Student: The target is an ANTAR domain-containing protein from Streptomyces.

Target sequence: MGESEPDRVAALQAEVHQLKEAMASHAVVDQAIGMMVALGRVAPDQGWQVLKEVSQHTNIKLRNIAELILIWGRRGDIPAEIRAELEDALDRYGPTQVPGSEES

Starting binder: QALTEEDRRENLFFEGEAAFRFSAPGFGEKGREAYYEEARRIFLELREDPDYAEEARAYLEELERRAAQ

Predicted structure:
Amino acid sequence: MGESEPDRVAALQAEVHQLKEAMASHAVVDQAIGMMVALGRVAPDQGWQVLKEVSQHTNIKLRNIAELILIWGRRGDIPAEIRAELEDALDRYGPTQVPGSEES
Amino acid sequence: QALTEEDRRENLFFEGEAAFRFSAPGFGEKGREAYYEEARRIFLELREDPDYAEEARAYLEELERRAAQ
């Protein structure tokens, strides 16, 4: 029988958690690309180029840019510096207007 | 402030994965061949990095399989 069952369960649970983290990381980037597609009315590869440029210009890693974009989509909050870079990149690739824009 | 070396490698890996996706035959977008070349270049570089070598090899095998079709 060998090893302790609690130790093996804990190891498997840690592995499952790490796999879920990896999947969530890929999903976050893909979701942010989708948001760029919607906001800029661009092709998916252009939405990717927007994320890449914002990451490069701000010197913030790509995953964190994607997370900030998703928070923006949920709450309307994004650091002004990141928003400015995002809007500049979207203007280069296409329209930046989203129908039914929120404003006050 | 400055990205760490690990952060830069993670960014490079995401760039390779994005290029790999946009190089897919069924995607039908302009620049597909350029994305193929970019993905291949990135994963050839990451193949030499112990942290990414196995995944880079898997992506390179898939790129080669696509090119043979």

All structures and effects on binding here come from computed models of the complex, not from measurements. How does the binder variant p.Arg21Leu/p.Glu29Asp fare?

Tutor: It is predicted to impair binding. One substitution removes a positive charge from helix 1, and the other shortens an acidic loop residue. Neither this variant nor the starting binder can be placed reliably on the target, so contacts cannot explain the difference. The start remains our baseline, the design to beat.

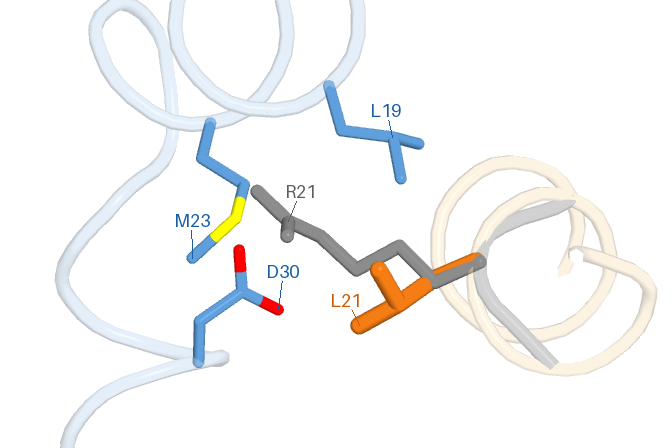
The p.Arg21Leu site near target Leu19, Met23 and Asp30, with the old binder overlaid on the new pose, the old side chain gray, the new one orange and target residues blue. Only one of the repeated predictions is pictured each time, with dashes for its possible hydrogen bonds; the description keeps to bonds found in a majority of the models.

Student: What about p.Asn11Asp, in helix 1?

Tutor: Computed binding goes up sharply. The binder now has a well-defined placement, with Asp11 resting against target Lys61 and Leu62 and hydrogen bonding to the Leu62 backbone. A carboxylate probably suits this spot because it can accept a backbone hydrogen bond while sitting beside a positive lysine. This variant becomes the baseline.

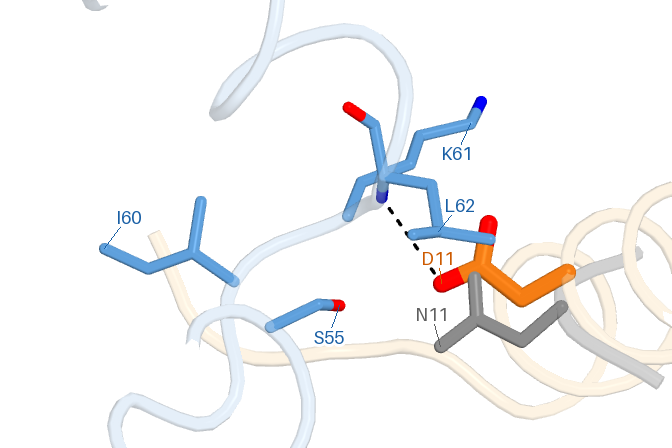
The p.Asn11Asp site with target Ser55, Ile60, Lys61 and Leu62.

Student: And p.Asp7Trp, a turn earlier in that helix?

Tutor: That is predicted to impair binding severely. Asp7 forms a salt bridge with target Lys61, whereas the tryptophan variant has no dependable placement. The large, uncharged ring may be a poor neighbour for that lysine. Asp7 stays.

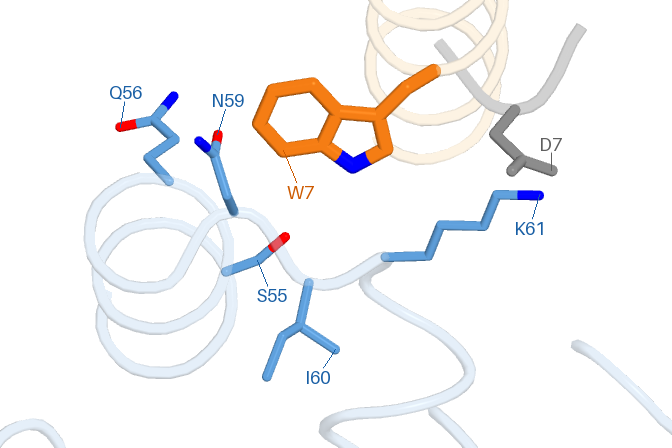
The p.Asp7Trp site with target Asn59, Ile60 and Lys61.

Student: What does p.Gly26Leu do?

Tutor: Computed binding is essentially unchanged. Neither glycine nor leucine keeps up a contact with the target from this loop position, so the added side chain seems to have nothing to engage. It is not carried forward.

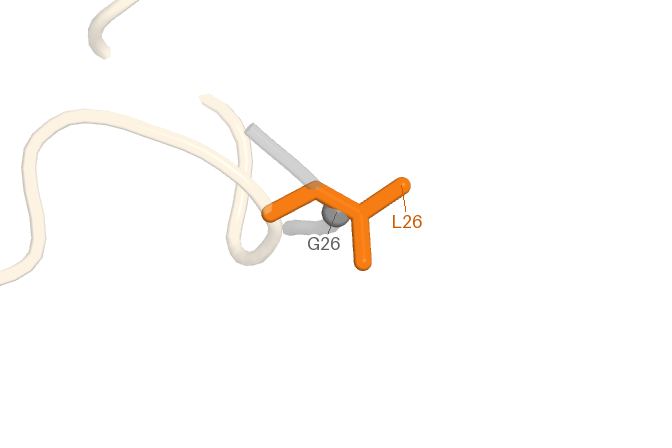
The p.Gly26Leu site, with no target residue near enough to draw.

Student: How about p.Glu10Tyr/p.Arg21Thr, both in helix 1?

Tutor: Computed binding goes down steeply. In the baseline, binder Glu10 forms a salt bridge with target Lys61, and binder Arg21 forms one with target Asp30. The variant removes both binder charges, and its position on the target becomes uncertain. This pair alone cannot tell us which substitution does the damage, and neither is kept.

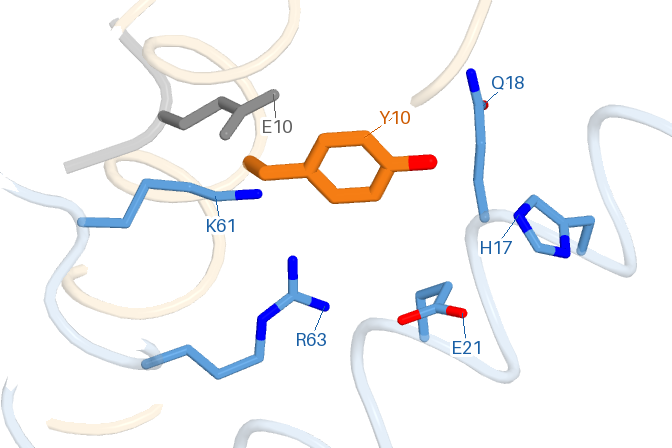
The p.Glu10Tyr site with target residues including Glu21, Lys61 and Arg63.

Student: What happens in helix 2 with p.Glu38Trp?

Tutor: It is predicted to impair binding greatly. Binder Glu38 makes a salt bridge to target Lys52, which tryptophan cannot do, and the variant lacks a trustworthy binding mode. That suggests the charge pair helps position helix 2, so the baseline keeps its glutamate.

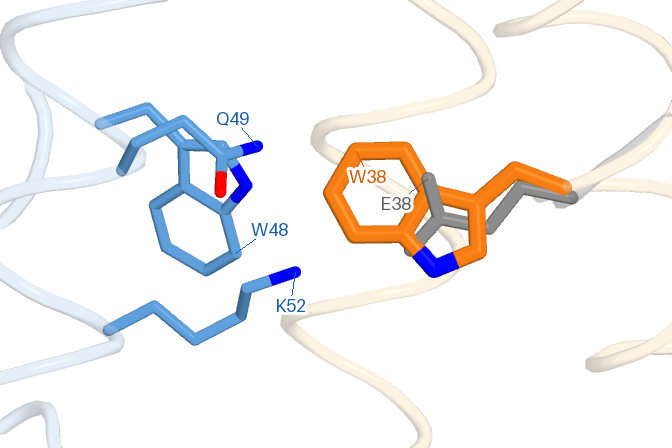
The p.Glu38Trp variant overlaid on the baseline pose, with target Trp48, Gln49 and Lys52.

Student: And p.Leu3Tyr, in the loop at the N terminus?

Tutor: Predicted binding holds about level. Leu3 lies against target Asn59 and Lys61, and tyrosine retains those neighbours while also reaching Ile60. The extra contact brings no evident benefit, so Leu3 remains, though either side chain appears to fit.

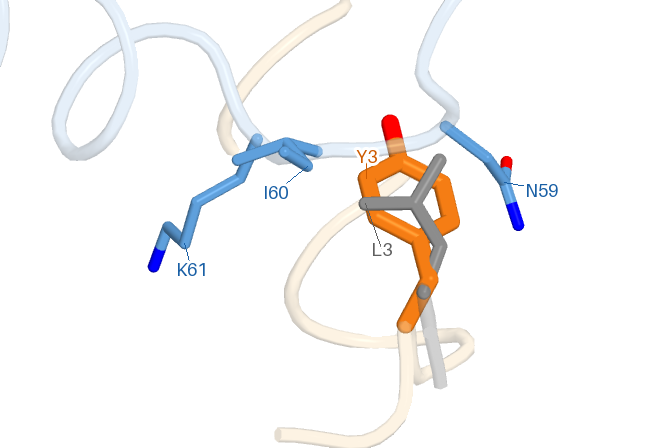
The p.Leu3Tyr site with target Asn59, Ile60 and Lys61.

Student: What comes of p.Phe14Arg?

Tutor: Computed binding goes down. From helix 1, Phe14 nestles against target Ser25, His26, Val29 and Leu62. Arginine only grazes target Ala22, Ser25, Trp48 and Leu62. A flexible, charged side chain probably covers this partly nonpolar patch less well than a hydrophobic one. The baseline stands.

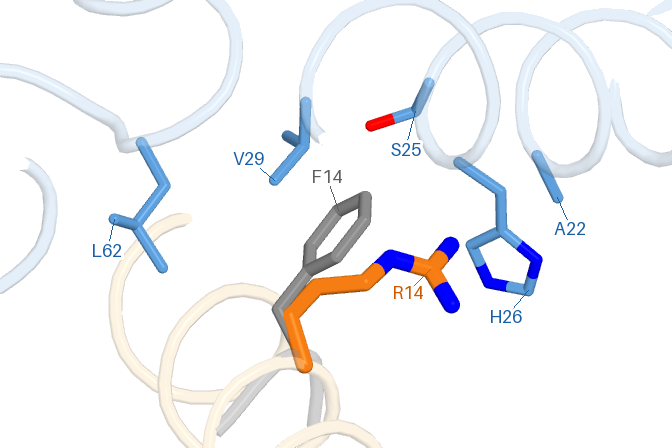
The p.Phe14Arg site with target Ala22, Ser25, His26, Val29 and Leu62.

Student: How does p.Phe22Lys turn out, farther along helix 1?

Tutor: There is a large fall in computed binding. The Phe22 ring sits against target Pro44, Asp45 and Trp48, but with lysine the model cannot settle on a placement. The proline and tryptophan rings likely favor an aromatic partner, and a possible charge pair with Asp45 does not appear to compensate. Phe22 is retained.

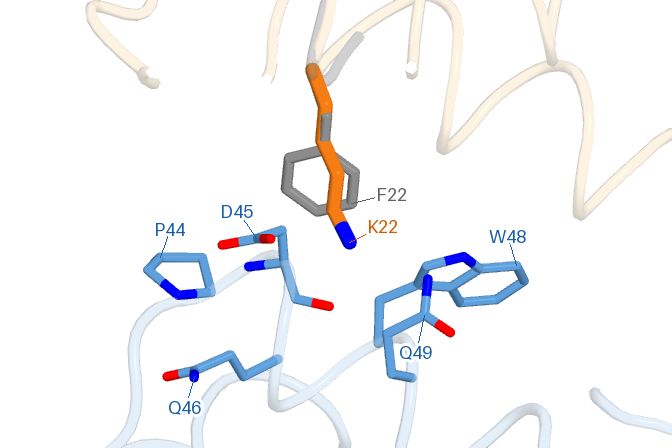
The p.Phe22Lys variant overlaid on the baseline pose, with target Pro44, Asp45 and Trp48.

Student: What about p.Ala18Lys, between those two phenylalanines?

Tutor: This is predicted to impair binding heavily. Binder Ala18 touches target Trp48, and lysine leaves the arrangement of the complex in doubt. A plausible cause is the cost of burying a charge in the hydrophobic middle of the interface. The substitution is dropped.

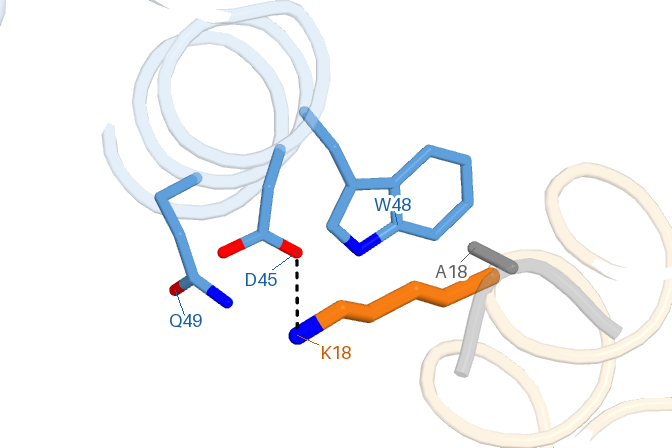
The p.Ala18Lys site with target Asp45, Trp48 and Gln49.

Student: What is the effect of p.Asp7Glu?

Tutor: Computed binding hardly moves. Glu7 still leans on target Lys61 but lacks the salt bridge that Asp7 makes, while binder Asp11 gains a bridge to that lysine. The acids on helix 1 seem able to share this role, which may be why glutamate is tolerated here and bulky tryptophan is not. The baseline keeps Asp7.

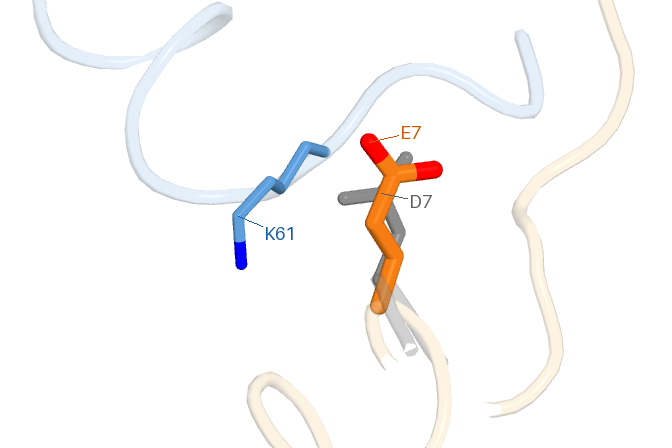
The p.Asp7Glu site with target Lys61.

Student: And p.Ala18Phe?

Tutor: It is predicted to improve binding. Where alanine reaches only target Trp48, phenylalanine also meets His26, Val29 and Ile33. The ring apparently fills a largely hydrophobic space that alanine leaves open. Taken with the lysine variant, this suggests that position 18 has room for a large side chain, provided it is nonpolar. Phe18 joins Asp11 in the new baseline.

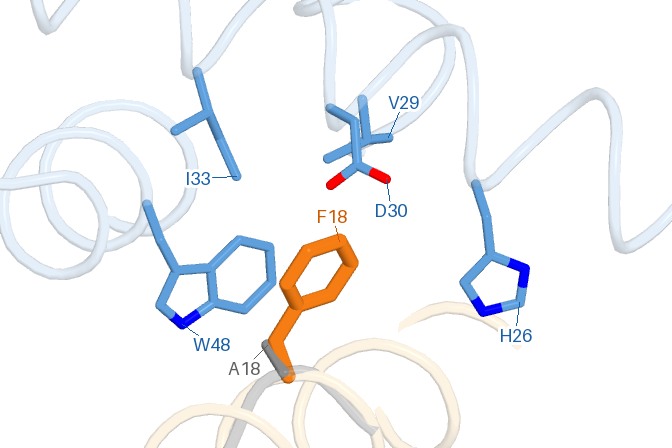
The p.Ala18Phe site with target His26, Val29, Asp30, Ile33 and Trp48.

Student: How does p.Phe14Leu/p.Glu54Val compare with that?

Tutor: Computed binding goes up, and both substitutions enter the baseline. Before the change, binder Phe14 contacts target Ser25, His26 and Val29. Leucine trades Val29 for Leu62, and binder Phe18 gains contact with target Asp30. In helix 3, Glu54 has no lasting target contact, while valine just brushes the target's Glu15. Perhaps the smaller leucine lets Phe18 settle in, but neither substitution can be credited alone.

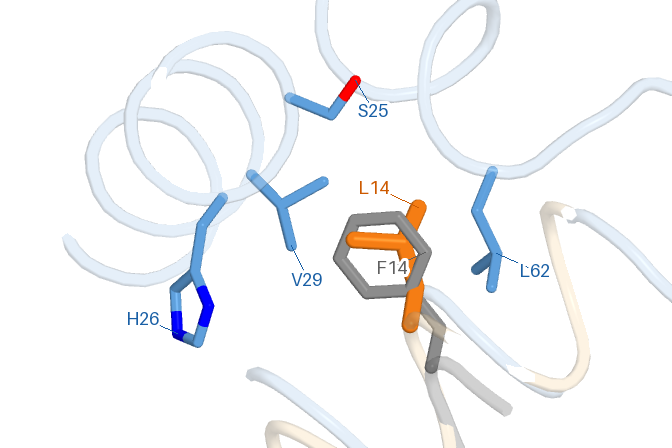
The p.Phe14Leu site with target Ser25, His26, Val29 and Leu62.

Student: What does p.Arg21Ser do?

Tutor: The substitution is predicted to improve binding, and it is carried forward. Arg21 hydrogen bonds to target His26 and forms a salt bridge with Asp30, whereas serine has no persistent target contact, so the contacts do not explain the gain. That bridge is evidently dispensable in this baseline. This hints that losing Glu10 is the trouble in p.Glu10Tyr/p.Arg21Thr, although both the replacement and the surrounding sequence differ there.

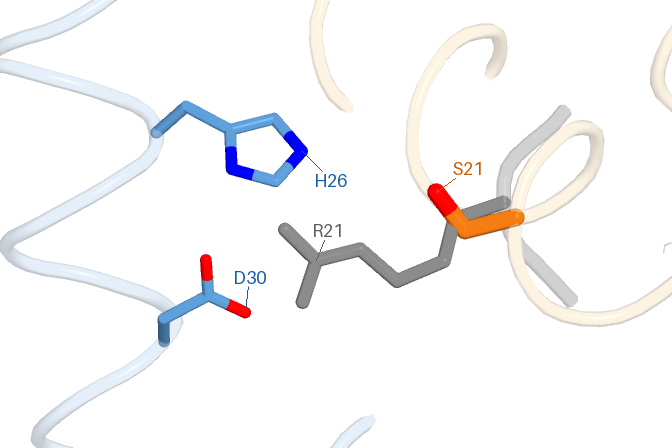
The p.Arg21Ser site with target His26 and Asp30.

Student: And p.Tyr35Ser, in helix 2?

Tutor: Computed binding goes down by a wide margin. Tyr35 rests against target Asp45 and hydrogen bonds to both Asp45 and Gln49. Serine maintains none of this. It also carries a hydroxyl, but is presumably too short to deliver it to the target helix. Tyr35 stays.

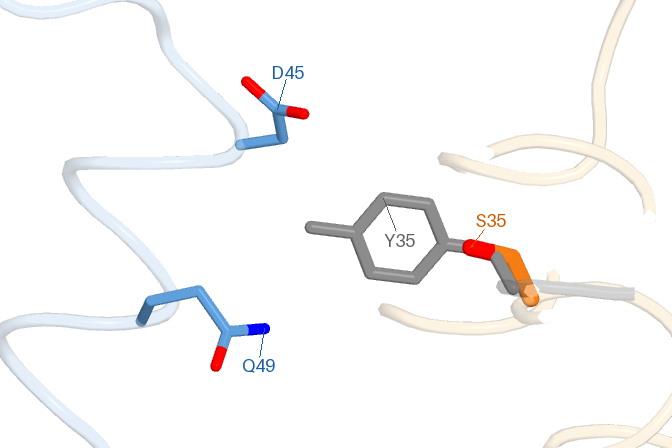
The p.Tyr35Ser site with target Asp45 and Gln49.

Student: How does p.Gly26Leu behave on the present baseline?

Tutor: Again it makes little difference to predicted binding. Even with the changes in helix 1, this loop position forms no stable target contact with either residue. Glycine is left in place.

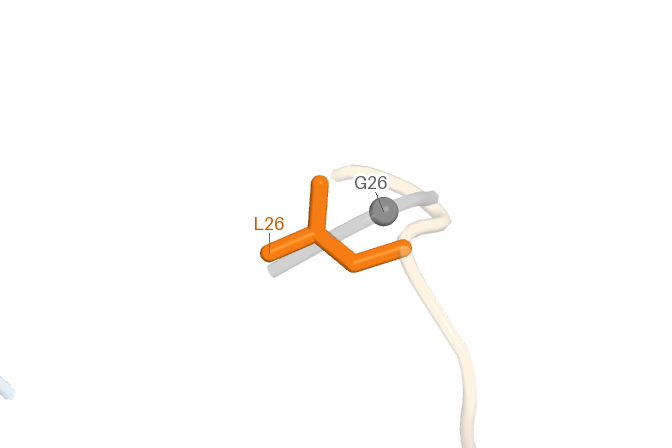
The p.Gly26Leu site in this baseline, with no target residue within drawing range.

Student: What about p.Phe22Leu/p.Glu29Ile?

Tutor: Together they are predicted to impair binding severely. Binder Leu22 still meets target Asp45 and Trp48 but loses phenylalanine's contact with Pro44. In the binder loop, Ile29 comes against target Asp45, where Glu29 has no regular partner. Binder Tyr35 also loses its hydrogen bond to target Gln49. The missing ring, a nonpolar group beside Asp45, or both could be responsible. Neither substitution is kept.

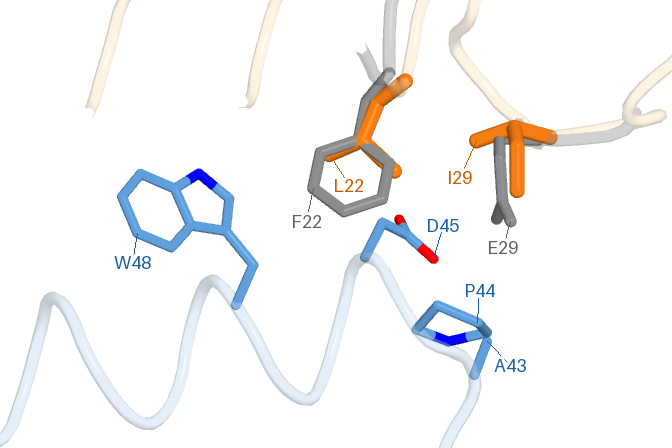
The p.Phe22Leu/p.Glu29Ile sites with target Ala43, Pro44, Asp45 and Trp48.

Student: Which design comes out best overall?

Tutor: The one carrying p.Asn11Asp/p.Phe14Leu/p.Ala18Phe/p.Arg21Ser/p.Glu54Val. Its computed binding is far better than the starting binder's, and its interface is modelled with confidence.

Final sequence: QALTEEDRREDLFLEGEFAFSFSAPGFGEKGREAYYEEARRIFLELREDPDYAVEARAYLEELERRAAQ

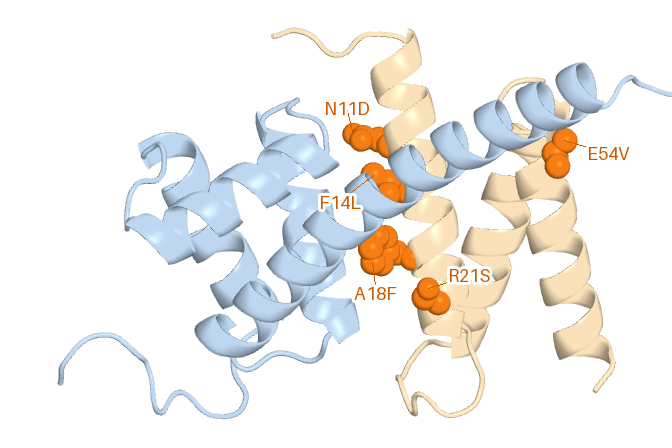
The whole final complex, with the target pale blue, the binder pale orange and side chains that differ from the start as orange spheres.

Student: So what does this target want from a binder?

Tutor: The predictions favor a helix that presents an acidic patch followed by a hydrophobic stripe. Binder Asp7, Glu10 and Asp11 gather around target Lys61, with Asp11 also hydrogen bonding to the Leu62 backbone. Leucine or tyrosine at binder position 3 can flank that patch.

Along the stripe, they favor a nonpolar residue such as leucine at 14, facing target Ser25, His26 and Leu62. Phenylalanine suits position 18, spanning target His26, Val29, Ile33 and Trp48, and also position 22, against target Pro44 and Trp48. From helix 2, they favor the long hydrogen-bonding reach of Tyr35 toward target Asp45 and Gln49, and the negative charge of Glu38 opposite target Lys52.

Elsewhere on the binder, serine is preferred to arginine at 21 despite the lost salt bridge, and leucine at 26 offers nothing. The predictions argue against positive charges at 14, 18 or 22, tryptophan in place of the acids at 7 or 38, and a short side chain at 35.